Researcher: The binder covers a patch of exposed strands and neighbouring loops, rich in aromatic side chains, on an orchid TF-B3 domain-containing protein.

The target is: MAKASTKRRNRVSTFFKVMLPGFFNELALPPKFTRNLKGKAYTMATIRDPLGRIWNVEIGGRGETLYFGGEGWMNFVKSLDIGLGFFLLFIHKGKSNFHVKVFDLTACEKEYADEEWYGS

The starting minibinder, 87 residues long, is: EDEEEEEEEEIEKKFREVFKKNNKPLPRKLKKFKSASKKERKRIEEEMKRHFERFTEELEEILSGDGDTDVHFGDFDFNPDDVGEEE

Backbone model:
Amino acid sequence: MAKASTKRRNRVSTFFKVMLPGFFNELALPPKFTRNLKGKAYTMATIRDPLGRIWNVEIGGRGETLYFGGEGWMNFVKSLDIGLGFFLLFIHKGKSNFHVKVFDLTACEKEYADEEWYGS
Amino acid sequence: EDEEEEEEEEIEKKFREVFKKNNKPLPRKLKKFKSASKKERKRIEEEMKRHFERFTEELEEILSGDGDTDVHFGDFDFNPDDVGEEE
Repeated sequence: MAKASTKRRNRVSTFFKVMLPGFFNELALPPKFTRNLKGKAYTMATIRDPLGRIWNVEIGGRGETLYFGGEGWMNFVKSLDIGLGFFLLFIHKGKSNFHVKVFDLTACEKEYADEEWYGS
Repeated sequence: EDEEEEEEEEIEKKFREVFKKNNKPLPRKLKKFKSASKKERKRIEEEMKRHFERFTEELEEILSGDGDTDVHFGDFDFNPDDVGEEE
């Protein structure tokens, strides 16, 4: 059956955000991107970090705008040492699941290690 | 699965290239943002918004060149403009 509705079904949807003041508590999702979630009342999202760990973050809304937030979001930000001016590139994997790439102020993807620097 | 990882790596690579080319002034703007007055912060935000709109357009062209990537950027990296700002 041909789905000739023009849109490519295997598209990769992405958006990016700059970490500006207020980012620690919540992060607004781009309105055009959130239209892709239209009709679904997601209250949680998963974010897969560069180490492959999964973070469950809240999706809250104010008016028409959706936000990542909650303790899950704040723990994600702390654990990845995300700072002011970092760029986060979110790759949408369907539903409310995302992969994220984190870029620091040098425009390099930040390197993360699985192990602490002292042997445990 | 290998195709998915390869596609994500390709997206990341292209994003990094555009980001490096266009993000050179960002550290200076953020430094100014921290110490800026309310008016100056608003001005810096507007400059960054225009910068990232062009950045988004470049990424969209580069990532859409093969026709299988649907890139949604243009909505902002800062603030929803439609909060209290209606035309």

How are edits to the binder judged?

Modeller: Each candidate is built on the best design so far, the incumbent, and compared with it. All structures and outcomes are computed, with no experimental confirmation.

Researcher: Does Phe73Ser with Phe78Leu improve predicted binding?

Modeller: No, it makes it worse. The binder's strand residue Phe73 and loop residue Phe78 rest against target Phe16 and Leu20, respectively. The candidate cannot be placed reliably, perhaps because smaller side chains cover that hydrophobic surface poorly.

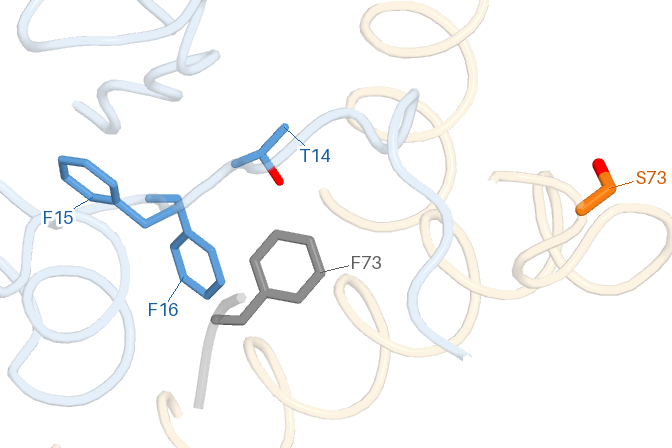
Phe73Ser overlaid on the earlier pose near target Phe16, with the old side chain gray, the new orange and target residues blue. Only one of the repeated predictions is pictured each time, with dashes for its possible hydrogen bonds; the text counts only contacts that most of the models share.

Researcher: Is Pro27Phe with Phe55Met and Asn79Asp an improvement or a regression?

Modeller: A predicted improvement, so all three carry forward. In the binder's first helix, Pro27 only grazes target Leu105, whereas Phe27 lies against Leu105 and Glu109. That may outweigh binder position 55 losing target Phe16 and Phe87, though no edit is tested alone.

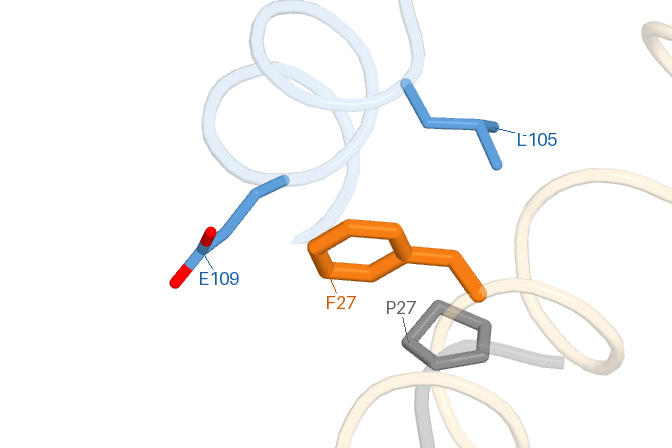
Pro27Phe beside target Leu105 and Glu109.

Researcher: Would Gly67Pro with His72Tyr be a gain or a loss?

Modeller: A computed loss. On the binder's strand, Tyr72 adds a backbone hydrogen bond to target Phe16 and contact with Lys32. However, the binder shifts, and its Glu4 loses a salt bridge to target Lys93.

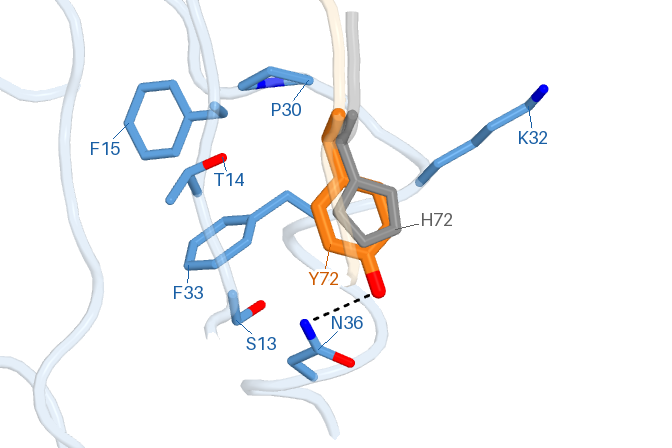
His72Tyr among target Phe15, Lys32 and Phe33.

Researcher: Might Glu4Gln, Phe19Tyr and Phe52Tyr be expected to weaken binding?

Modeller: Yes, far poorer binding is expected, with no dependable pose. Both helical phenylalanines touch target Phe87, where hydroxyls may be costly to bury, and binder position 4 loses the charge that pairs with target Lys93.

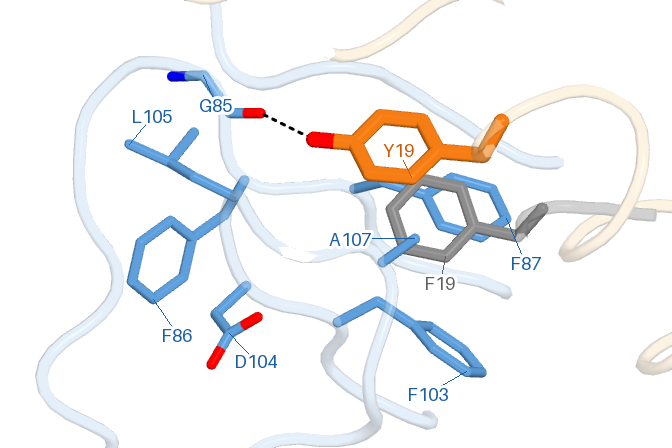
Phe19Tyr near target Phe87 and Phe103.

Researcher: Rate Glu8Tyr with Met55Ile and Thr56Tyr: helps, hurts or neutral?

Modeller: It hurts predicted binding. In the binder's first helix, Glu8 forms a salt bridge with target Lys93, which tyrosine cannot reproduce. The second-helix positions start with little contact, and the candidate's placement is too uncertain to reveal a cause.

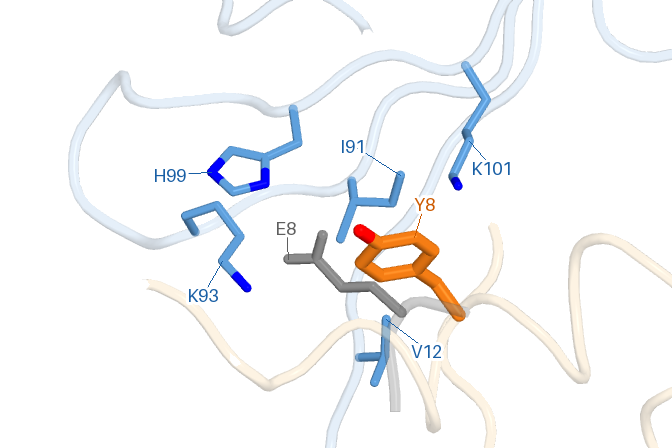
Glu8Tyr near target Lys93 and His99.

Researcher: Is Glu8Tyr with Ile11Trp and His72Val an upgrade or a downgrade?

Modeller: A modelled downgrade. The binder shifts, its Tyr8 only brushes the target, and its position 11 loses target Val12. Binder Val72 maintains strand pairing, so the bulky helix replacements may be the trouble.

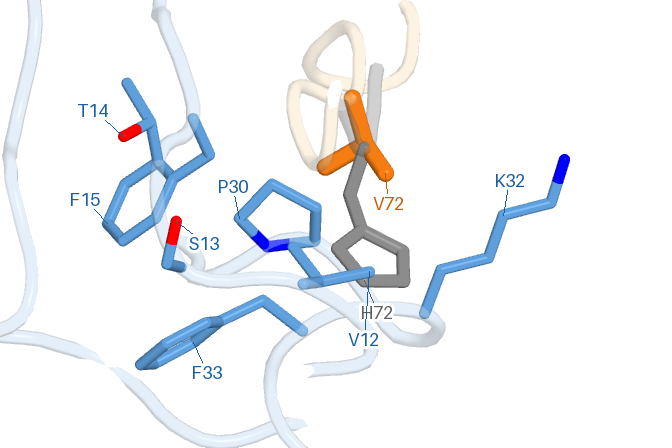
His72Val near target Thr14, Phe15 and Pro30.

Researcher: Does Asp70Pro with Phe78Tyr improve predicted binding?

Modeller: No, it worsens it, and no clear pose emerges. Binder Asp70 pairs its backbone with target Val12 and Thr14. Proline lacks an amide hydrogen and could disrupt that, though the hydroxyl added near target Leu20 may also matter.

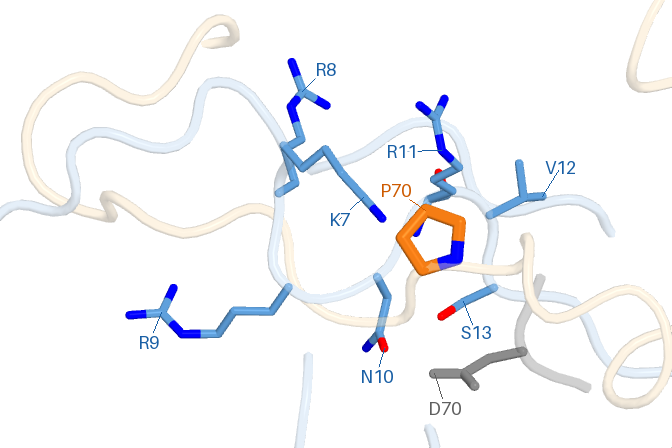
Asp70Pro overlaid on the earlier pose near target Arg11 and Val12.

Researcher: Is Arg16Gln with His72Tyr and Asp75Pro an improvement or a regression?

Modeller: A predicted improvement, and the new incumbent. Binder Gln16 settles against target Phe103, Tyr72 adds hydrogen bonds to target Asn36 and the Phe16 backbone, and Pro75 reaches target Ala28. His72Tyr also appears in a losing candidate, so its companions seem to matter.

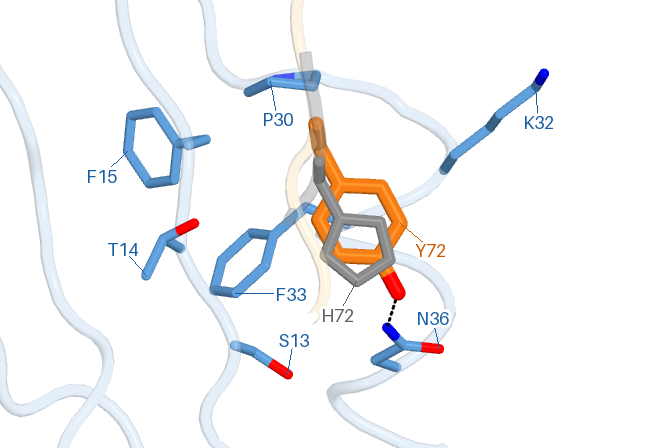
His72Tyr among target Pro30, Phe33 and Asn36.

Researcher: Would Phe15Trp, Leu59Arg and Tyr72Phe be a gain or a loss?

Modeller: A large predicted loss, with no trustworthy pose. Binder Phe15 and Leu59 both touch target Phe16, where extra bulk or charge may fit badly. Binder position 72 also loses its hydrogen-bonding hydroxyl.

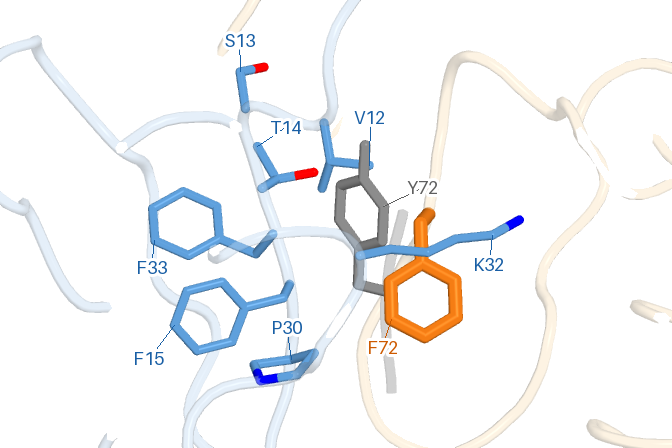
Tyr72Phe near target Phe15, Pro30 and Phe33.

Researcher: Might Asp68Glu, Asp70Lys and Asp81Ala be expected to weaken binding?

Modeller: No, predicted binding is similar, and the incumbent stays. Binder position 70 gives up a salt bridge to target Arg11, but the loop's backbone bonds to target Val12 and Thr14 survive, suggesting they matter more than that bridge.

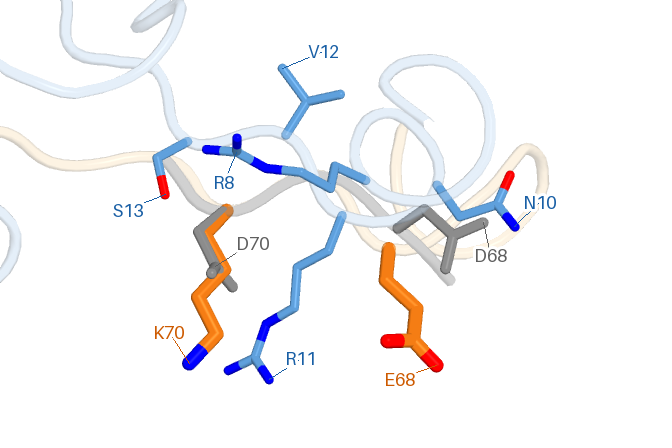
Asp70Lys and Asp68Glu near target Arg8, Arg11 and Val12.

Researcher: Rate Asn23Ser with Asp68Leu: helps, hurts or neutral?

Modeller: Neutral in the prediction, so neither is kept. The shorter Ser23 loses the binder's hydrogen bond to target Leu105, apparently at little cost, while binder Leu68 preserves backbone pairing with target Val12.

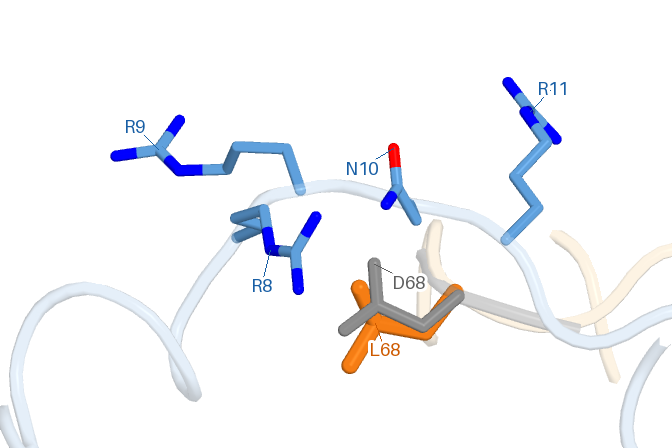
Asp68Leu near target Arg8 and Arg11.

Researcher: Is Glu4Gly with Phe19His and Asp82Glu an upgrade or a downgrade?

Modeller: A steep computed downgrade, with the pose unresolved. Binder Phe19 nestles among target Phe16, Phe87 and Phe103, which probably suit polar histidine poorly. Glycine also removes the salt bridge to target Lys93 and may loosen the helix.

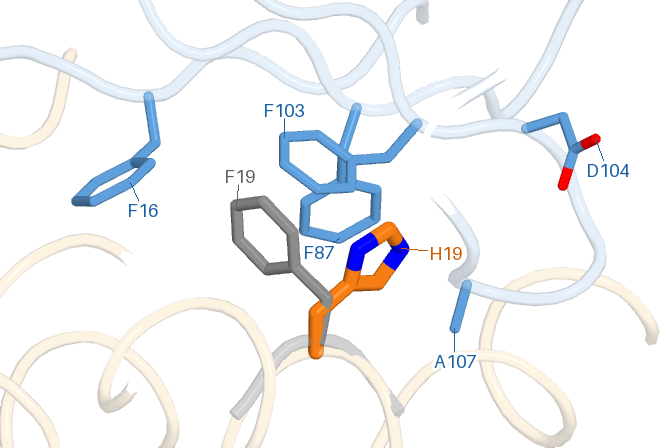
Phe19His among target Phe16, Phe87 and Phe103.

Researcher: Does Phe19Tyr with Asp70Lys improve predicted binding?

Modeller: No, it makes it worse. Binder Tyr19 hydrogen-bonds to the backbone of target Phe103 and Asp104 but leaves Phe16. Since Asp70Lys appears in a neutral candidate, the tyrosine is the likelier cause.

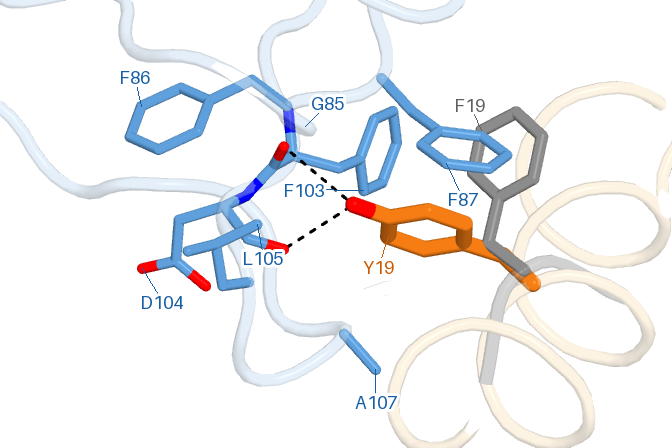
Phe19Tyr near target Phe87, Phe103 and Asp104.

Researcher: Is Tyr72Met with Val83Met an improvement or a regression?

Modeller: A large predicted regression, without a reliable placement. Binder Tyr72 lies against target Phe15, Pro30, Lys32 and Phe33 and bonds to Asn36, whereas binder Val83 only skims target Pro21. Losing the ring and hydroxyl seems the likelier problem.

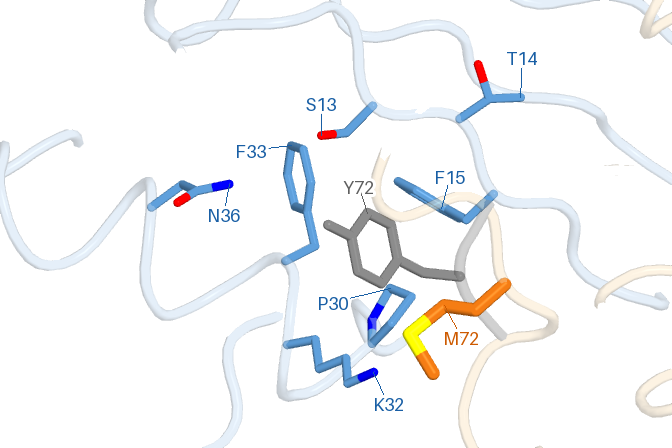
Tyr72Met near target Phe15, Phe33 and Asn36.

Researcher: Would Glu12Ile with Phe19Tyr be a gain or a loss?

Modeller: A predicted loss. In the binder's first helix, Ile12 gains target Leu89 but forfeits a salt bridge to Lys101. Binder Tyr19 bonds to target Gly85's backbone and again leaves Phe16, suggesting the hydroxyl draws the ring out of place.

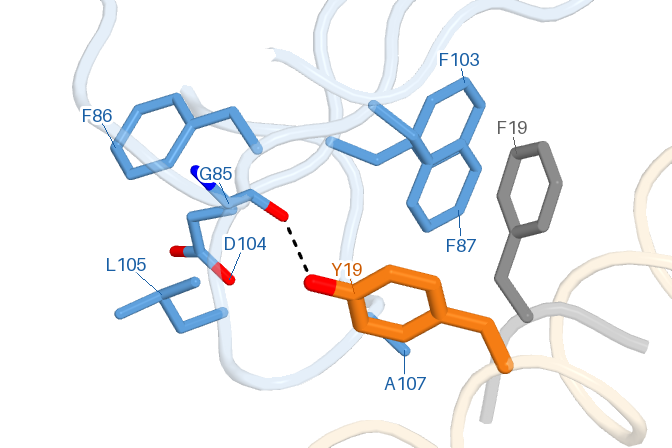
Phe19Tyr near target Gly85, Phe87 and Ala107.

Researcher: Might Glu8Leu with Leu30Tyr be expected to bind more poorly?

Modeller: No, better binding is predicted, and both edits are kept. The pose shifts, and binder Leu8 trades salt bridges to target Lys93 and Lys101 for contact with Thr14. Further along that helix, Tyr30 keeps target Pro21 and Leu84 but loses Leu20. Binder Phe19 now reaches target Val18, so a better hydrophobic fit may repay the lost bridges.

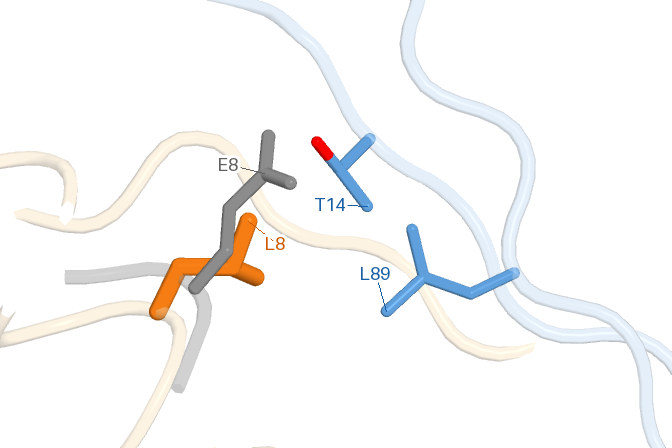
Glu8Leu near target Thr14 and Leu89, with the old binder overlaid on the new pose.

Researcher: Rate Phe19Tyr with Ser35Lys and Asp68Glu: helps, hurts or neutral?

Modeller: It hurts modelled binding. Binder Tyr19 again bonds to target Gly85, this time leaving Val18. Binder position 35 has no lasting contact either way, and position 68 loses a hydrogen bond to target Arg11.

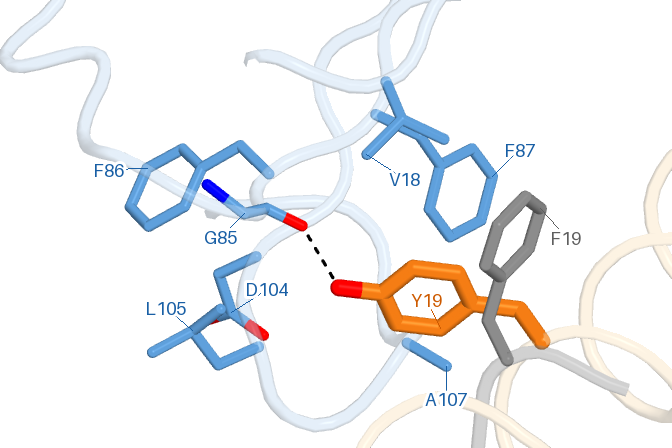
Phe19Tyr near target Val18, Gly85 and Phe87.

Researcher: Is Asp68Glu with Asp70Lys and Asp82Ala an upgrade or a downgrade?

Modeller: Neither; it is a predicted sideways move, so the incumbent stays. These loop edits shed contacts with target Arg11, Ser13 and Gly22, but binder Lys70 retains backbone pairing with target Thr14, which may suffice.

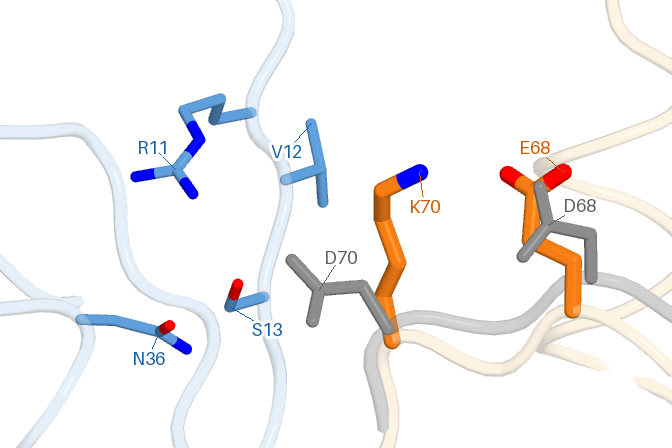
Asp70Lys and Asp68Glu near target Arg11 and Ser13.

Researcher: Does Glu1Met with Asp70Glu and Asp79Asn improve predicted binding?

Modeller: No, it makes it far worse. Binder positions 1 and 79 have no persistent contacts, but Glu70 takes over pairing with target Thr14 and Phe16, while binder Tyr72 loses target Thr14 and Phe15. The strand appears to slip by two residues, which may explain the loss.

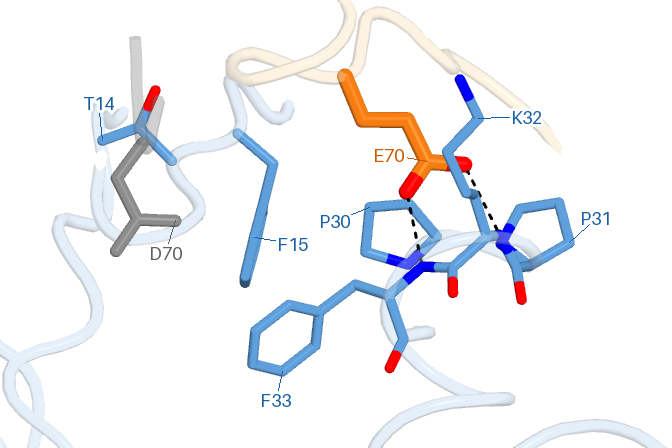
Asp70Glu near target Thr14, Pro30 and Lys32, with the old binder overlaid on the new pose.

Researcher: Which design is best overall?

Modeller: The incumbent carrying Glu8Leu, Arg16Gln, Pro27Phe, Leu30Tyr, Phe55Met, His72Tyr, Asp75Pro and Asn79Asp. It is predicted to bind far better than the start, with a confidently modelled interface.

Its sequence is: EDEEEEELEEIEKKFQEVFKKNNKPLFRKYKKFKSASKKERKRIEEEMKRHFERMTEELEEILSGDGDTDVYFGPFDFDPDDVGEEE

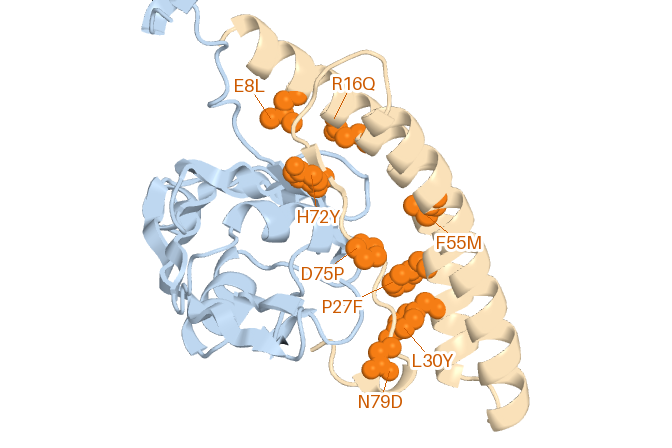
The final complex, with the target pale blue, the binder pale orange and side chains that differ from the start as orange spheres.

Researcher: What does this target want from a binder?

Modeller: The predictions favor hydrophobic cover over target Phe16, Val18, Leu20, Pro21 and Phe87, supplied by binder phenylalanines 15, 19, 52, 73, 76 and 78. They also favor a strand paired with target Thr14 and Phe16, with binder Tyr72 against target Phe15 and Phe33. Binder Leu8, Gln16, Tyr30 and Pro75 suit the surrounding surface, though each succeeds only in combination, and binder Glu12 complements target Lys101.

Binder positions 68 and 70 tolerate some charge changes while the strand stays in register. The predictions argue against tyrosine or histidine at binder position 19 and, less directly, against bulkier rings at 8, 11 and 15, proline or glutamate at 70, and replacing Tyr72.